# Substitutions in a minibinder against a fish C-type lectin domain

This site asks a binder to handle two kinds of chemistry at once. The target, a C-type lectin domain-containing protein from Percomorphaceae, presents a hydrophobic N-terminal helix beside strands and loops rich in charged side chains and exposed backbone. Covering nonpolar surface is generally favorable, whereas covering polar groups means replacing the hydrogen bonds they make with water.

Target sequence: AFCVYLFYLLKTCPDGWKRFESTCYLVSVETASWERGWQDCTSRGADLVIVDRAEEQTFLTIILEQDTWIGLTDRDQEGSWKWSDGTPLTLATGQPDNGGGHPQIGEEDCATSSPYRGTGKNWNDLPCDASKPWICEKNAN

Starting minibinder, 87 residues: GPFSKEAFMAWLKENRPGSYALVEALAGDVSPEAFREAFNAFLREEGLDPAALPEALEEVRSLPPEEKERLRQIIARSGRREYRRSQ

The two are predicted to dock like this:
Amino acid sequence: AFCVYLFYLLKTCPDGWKRFESTCYLVSVETASWERGWQDCTSRGADLVIVDRAEEQTFLTIILEQDTWIGLTDRDQEGSWKWSDGTPLTLATGQPDNGGGHPQIGEEDCATSSPYRGTGKNWNDLPCDASKPWICEKNAN
Amino acid sequence: GPFSKEAFMAWLKENRPGSYALVEALAGDVSPEAFREAFNAFLREEGLDPAALPEALEEVRSLPPEEKERLRQIIARSGRREYRRSQ
């Protein structure tokens, strides 16, 4: 297992970013709408977090202190949740689920990831104009 | 536009040939020479000198299947971020 991580040991994250595997993560200090979080991550050469592995979800649950915007929304088409890279939310690709389903509320919704609480859902649906912190991701370099 | 795995893999082959080659080598049965070539191409793509990492080839080649799959996913995910930014 140690040799597969050799590439990671030679790559770094910027000051203030946390590292998991080959990815750097930044949790915002401020809170704002989902769109503002998306714009902020983009301005940093990053994306709102796309959760495509169970290990990544576990990491997020551990590091987050409150419900935090991730890169998941159904703004384009109600009920049709997509990640910020355009990938549809599916349960068939090994992506983590939300404990028996995907988020669903309202007409234009965005998703947060929840901090560790022992049990419960990973993600929660909120109106996209709610004020929450957000988390960005980008490749370590 | 909507994500297409076929388009991404084609882009990866064209733009990150070392990553493409190692992803394929980790998934299949390739000759030891082909594996070494793919691994070294990947390392150079990442800015690493294979000669400075003499033990790495055999350690990666000998990984259990689950760890090889984890490595494939890590490489592919990194490539997907670059692909998205190139669009």

All structures and binding outcomes here come from a structure prediction model and are not measurements. Each variant is built on the current lead, the best design so far, and all substitutions are in the binder.

## Variant 1: R81S and R85N

Both arginines sit on binder helix 5. R81 hydrogen-bonds to target T23 and N139 and pairs with E137, while R85 engages target D47 and the backbone of G45 and A46. The variant is predicted to bind far worse than the start, which remains the current lead. No reliable complex emerges; plausibly the short, neutral replacements cannot sustain this polar network.

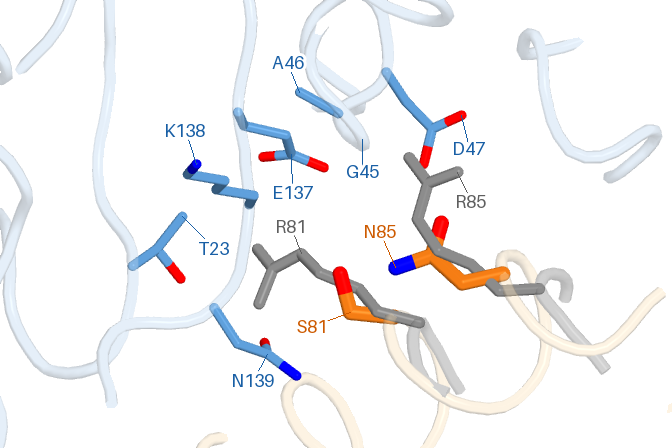
R81S and R85N near target T23, D47, E137 and N139, with old side chains in gray, new ones in orange and target residues in blue. Here and below, any dashes link polar atoms that lie close in one sampled model; only those that persist from model to model count as bonds in the text.

## Variant 2: L48A, R77K and S78Q

Loop residue L48 rests against target F7 and L10. On helix 5, R77 forms salt bridges with target D52, E56 and E137, and S78 hydrogen-bonds to target N139. This is a better predicted binder, and it becomes the current lead.

K77 keeps those salt bridges, Q78 lies against target N139, and A48 only grazes target L10. The binder also shifts, bringing its L71 onto target C3 and its I74 onto target F7. The new seating may explain the gain, which cannot be assigned to one substitution.

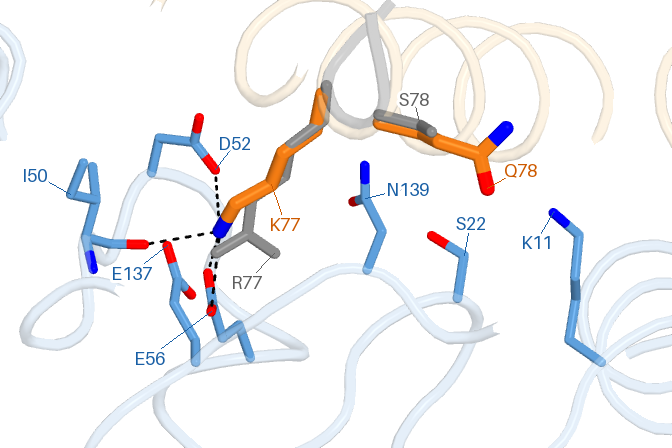
R77K and S78Q with target I50, D52, E56, E137 and N139.

## Variant 3: F39L, Q78W and R80L

F39 on helix 3 brushes target L6, Q78 contacts target N139, and R80 on helix 5 pairs with target D85. The combination is predicted to be severely damaging and is dropped. The binder has no dependable placement, so the lost charge pair and the bulk of tryptophan are only candidate causes.

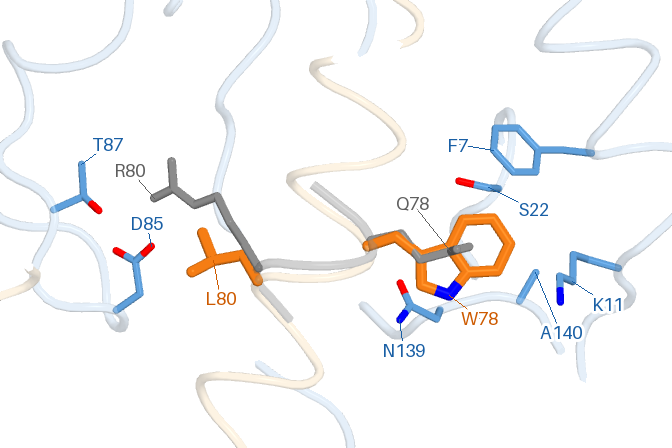
Q78W and R80L with target K11, S22, D85 and N139.

## Variant 4: I74H and R80D

I74 on helix 5 lies against target F7 and E21, and R80 forms its salt bridge with target D85. Predicted binding is far worse than for the current lead, which stays. There is no trustworthy pose to inspect. Aspartate might repel target D85, and histidine might fit poorly where an aliphatic group sat.

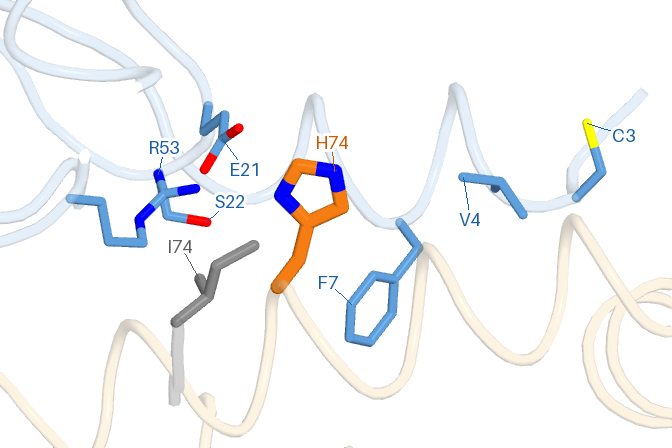
I74H beside target F7, E21, S22 and R53.

## Variant 5: Q73D and I74L

Q73 on helix 5 hydrogen-bonds to target R53, next to the contact of I74 with target F7 and E21. The variant is a poorer predicted binder and is set aside. Despite its complementary charge, D73 hardly reaches target R53, and L74 retains target E21 but loses F7. Shorter reach at one position and altered branching at the other may both contribute.

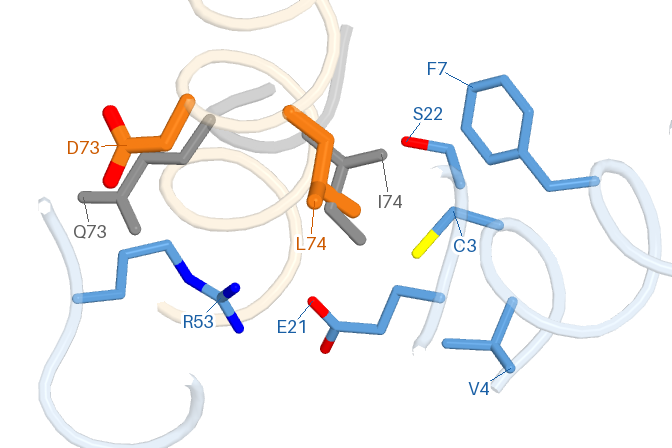
I74L and Q73D with target F7, E21 and R53.

## Variant 6: L43Y, Q78Y and R85Y

L43 on helix 3 skims target L6 and L10, Q78 meets target N139, and R85 touches target G45 and pairs with D47. With tyrosines at these positions, the design is predicted to bind worse and is not kept.

Y43 reaches target V4 and Y78 adds hydrogen bonds to target K11, A140 and N141, but Y85 makes only glancing contact. Losing the salt bridge may outweigh the additions; a busier interface need not be a more favorable one.

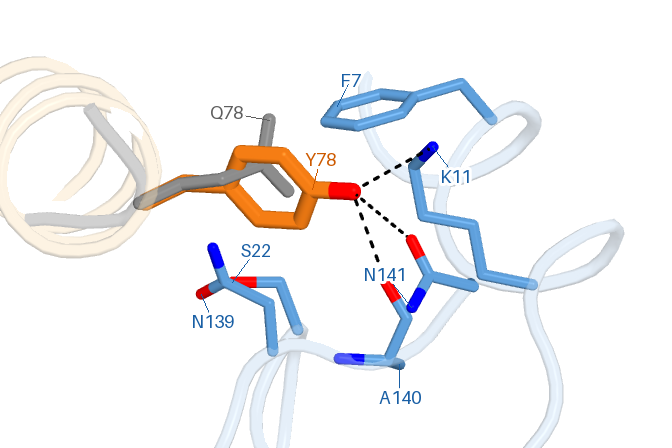
Q78Y among target K11, S22, N139, A140 and N141.

## Variant 7: L43Q and I74T

L43 is in marginal contact with target L6 and L10, while I74 sits against target F7 and E21. These polar replacements are predicted to be damaging, so the current lead stands. Q43 finds no lasting partner, T74 only brushes the surface, and the binder shifts, taking L71 off target C3 and F7. Reduced hydrophobic packing is a likely cause.

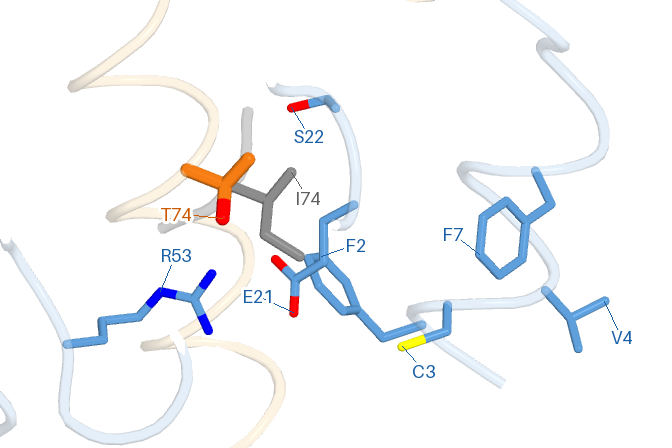
I74T with target C3, F7, E21, S22 and R53.

## Variant 8: Q73N and R85D

Q73 hydrogen-bonds to target R53, and R85 pairs with target D47. The result is a poorer predicted binder, which is discarded. N73 touches target R53 without the hydrogen bond, the new aspartate makes no stable contact, and binder R81 trades target T23 for D47. An acid probably suits this already acidic patch badly.

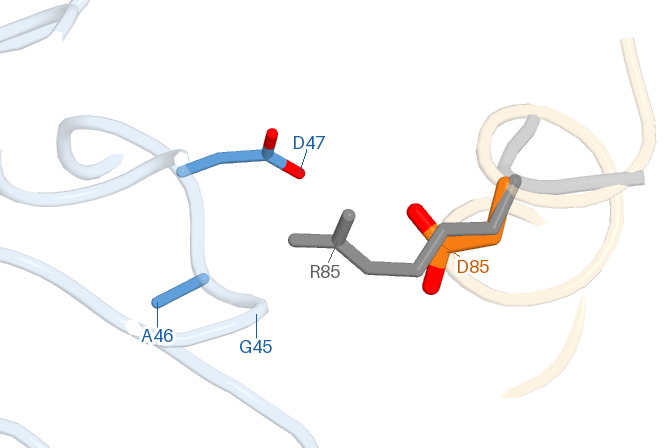
R85D near target G45, A46 and D47.

## Variant 9: I74Q and K77R

I74 contacts target F7 and E21, while K77 engages target D52, E56, E137 and the backbone of I50. This variant is predicted to bind worse, and neither substitution is retained.

Q74 still touches target F7 and hydrogen-bonds to E21. R77 loses target I50 and E137 and approaches the positive R53. Arginine made those lost contacts in the starting design, so any disadvantage seems to depend on its surroundings.

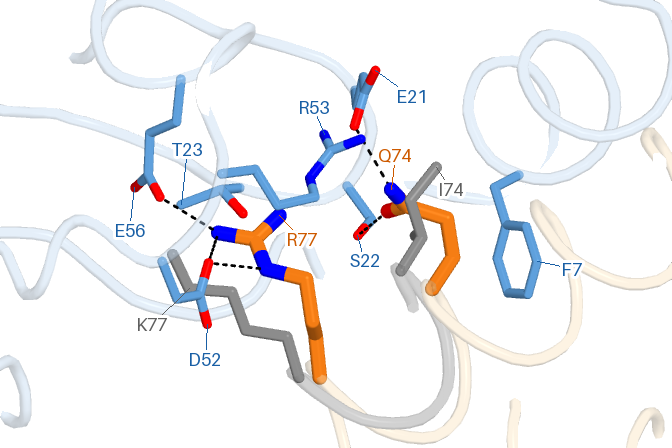
K77R and I74Q with target F7, E21, D52, R53 and E56.

## Variant 10: I74E, I75M and Q78A

I74 rests on target F7 and E21, neighboring I75 grazes target F7, and Q78 lies along target N139. Together the substitutions are predicted to be damaging and are left behind.

E74 gains a salt bridge to target R53 and a hydrogen bond to S22, but leaves F7 and sits against the negative E21. M75 stays peripheral, and A78 keeps only the backbone hydrogen bond to target N139. Repulsion and lost packing may exceed the polar gains.

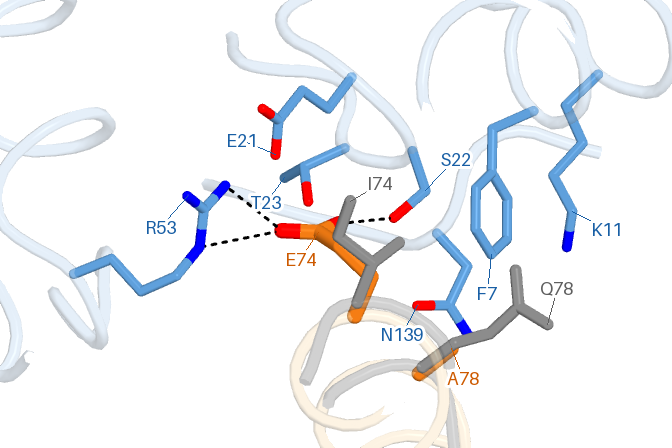
I74E and Q78A with target F7, E21, S22, R53 and N139.

## Variant 11: A27D and I74R

A27 on helix 2 has no persistent target contact; I74 touches target F7 and E21. The variant is predicted to bind worse than the current lead, which is kept. D27 remains unengaged, the binder shifts, and R74 pairs with target E21 while losing F7 and nearing R53. With opposite target charges flanking position 74, either sign appears to bring repulsion along with attraction.

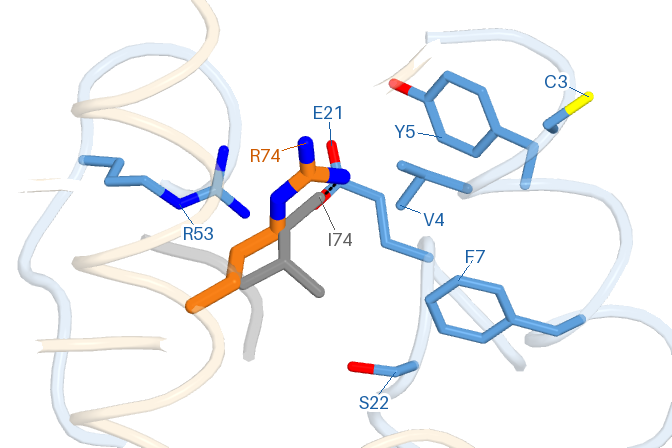
I74R beside target F7, E21 and R53.

## Variant 12: I74V and I75L

These conservative substitutions alter I74, which contacts target F7 and E21, and I75, at the edge of target F7. They give a poorer predicted binder and are not carried forward. V74 holds only target E21, while L75 takes up packing against target F7. Contact from the neighboring position apparently does not replace what isoleucine supplies.

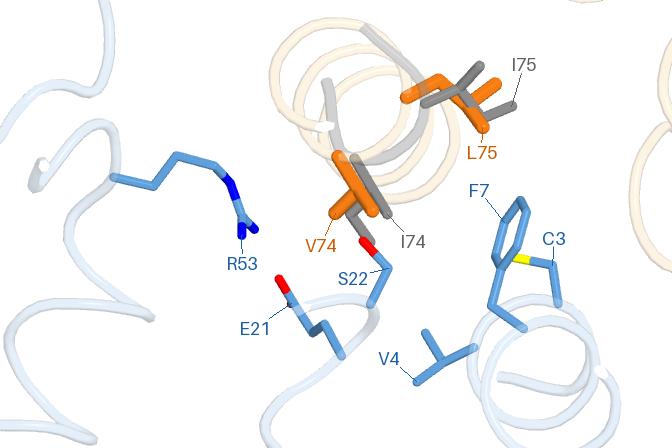
I74V and I75L with target C3, V4, F7 and E21.

## Variant 13: L71S and R85S

L71 on helix 5 covers target C3 and F7, and R85 meets target G45 and D47. The double serine variant is a much poorer predicted binder and is dropped. S71 retains only target C3, S85 disengages, and binder R81 loses its hydrogen bonds to target T23 and N139. Trimming both sites probably loosens the helix at each end of its contact surface.

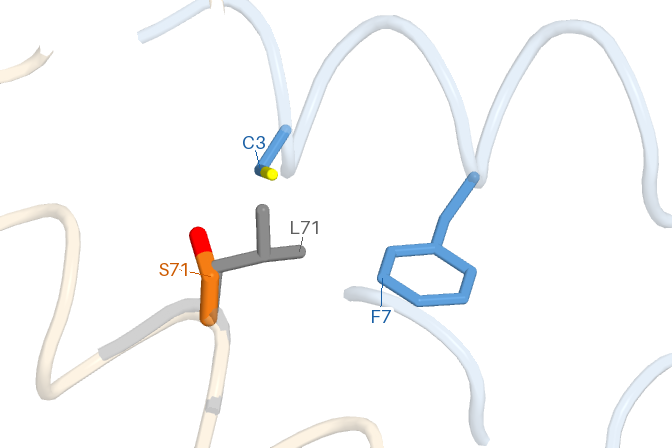
L71S with target C3 and F7.

## Variant 14: R81Y and R85H

R81 contacts target T23, K138 and N139 and pairs with E137; R85 touches target G45 and pairs with D47. The variant is predicted to bind far better and becomes the current lead.

Y81 hydrogen-bonds to the backbone of target G45 and lies against K138 and N139. H85 fits along target G45, A46 and D47, hydrogen-bonding to D47, and binder R84 gains a salt bridge to target D85. Rings that combine packing with hydrogen bonding may suit this surface better than flexible arginines, though their separate contributions are unresolved.

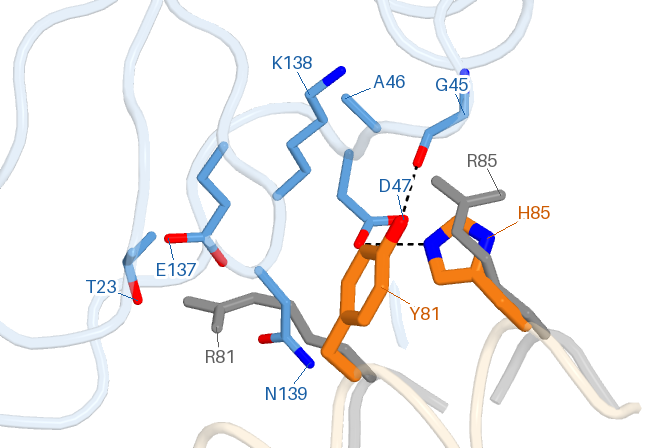
R81Y and R85H with target G45, A46, D47, K138 and N139.

## Variant 15: E46H, Y81L and R84S

E46 on helix 3 pairs with target K11, Y81 hydrogen-bonds to target G45, and R84 on helix 5 bridges target D47 and D85. This set is predicted to be strongly damaging, leaving the current lead unchanged.

H46 touches target F7 instead, L81 preserves packing without the hydrogen bond, and S84 offers a neutral hydrogen bond to target D47. The loss of salt bridges and of the tyrosine hydroxyl could each contribute.

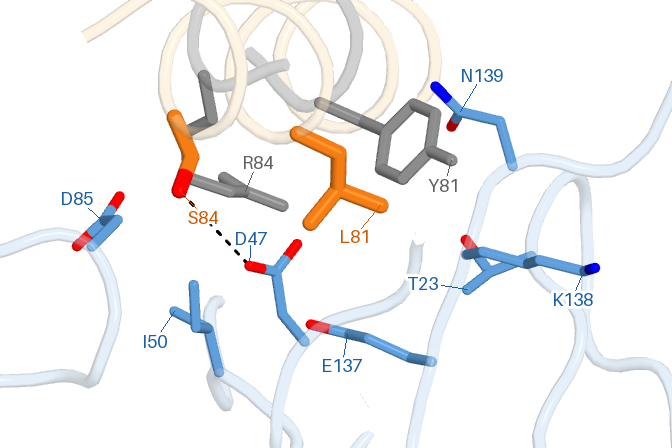
Y81L and R84S with target D47, I50, D85, K138 and N139.

## Variant 16: G1M and H85R

G1, at the binder's N terminus, has no regular partner, whereas H85 lies along target G45, A46 and D47. The variant is predicted to bind far worse and is not adopted. No credible pose is obtained. Losing histidine is the likelier cause, suggesting that arginine, workable in earlier leads, fits poorly alongside Y81, although an effect of methionine cannot be excluded.

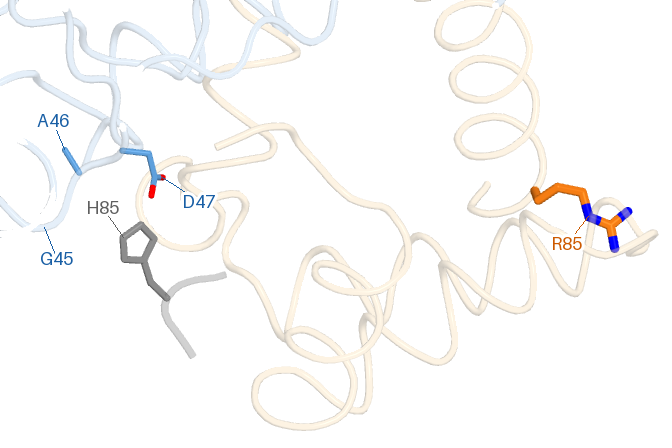
H85R near target G45, A46 and D47, with the variant laid onto the earlier design's pose.

## Variant 17: G1S and L71F

G1 makes no steady contact, and in the current lead L71 rests only on target F7. The pair is predicted to be advantageous and is carried forward. F71 spans target C3 and F7, while S1 just brushes target D85. Binder F39 and V60 also gain contact with target L6 and F2, respectively. Fuller coverage of the hydrophobic helix is the likely benefit, though phenylalanine is not tested alone.

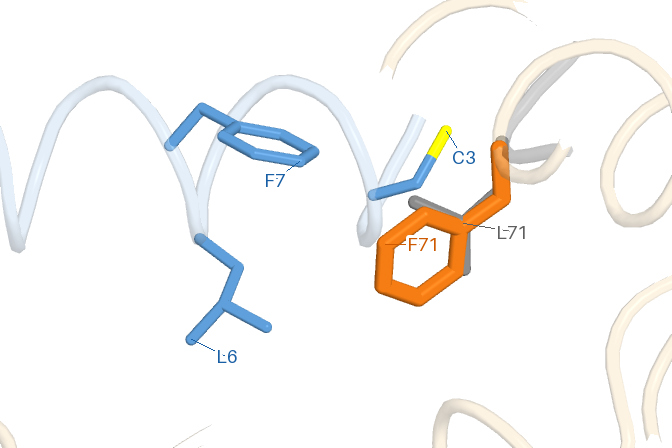
L71F with target C3, L6 and F7.

## The final design

Variant 17 is the best design overall, carrying G1S, L48A, L71F, R77K, S78Q, R81Y and R85H. It is a far better predicted binder than the start, and its interface is modelled with confidence.

Final sequence: SPFSKEAFMAWLKENRPGSYALVEALAGDVSPEAFREAFNAFLREEGADPAALPEALEEVRSLPPEEKERFRQIIAKQGRYEYRHSQ

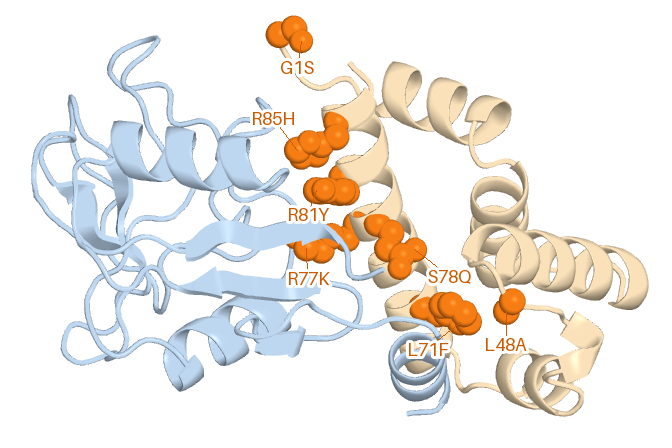
The whole final complex, with the target in pale blue, the binder in pale orange and side chains that differ from the start as orange spheres.

## What this target wants from a binder

The predictions favor an interface carried mainly by binder helix 5, with helices 3 and 4 helping to cover the target's hydrophobic helix. A large nonpolar residue at 71, phenylalanine in the best design, covers target C3 and F7. Isoleucine is favored at 74: every variant replacing it is a poorer predicted binder, although each also carries other substitutions.

Across the polar surface, the favored design places Q73 at target R53, K77 among target D52, E56 and E137, Q78 against target N139, and R84 between target D47 and D85. It also retains the salt bridges of binder E46 and R80. At 81 and 85, the predictions prefer tyrosine and histidine together, which both pack and hydrogen-bond around the target's G45 to D47 loop.

The predictions argue against small polar residues at 71, 81 and 85, acids at 80 or 85, shorter side chains at 73, and either charge at 74, with the caution that each is inferred from combined substitutions.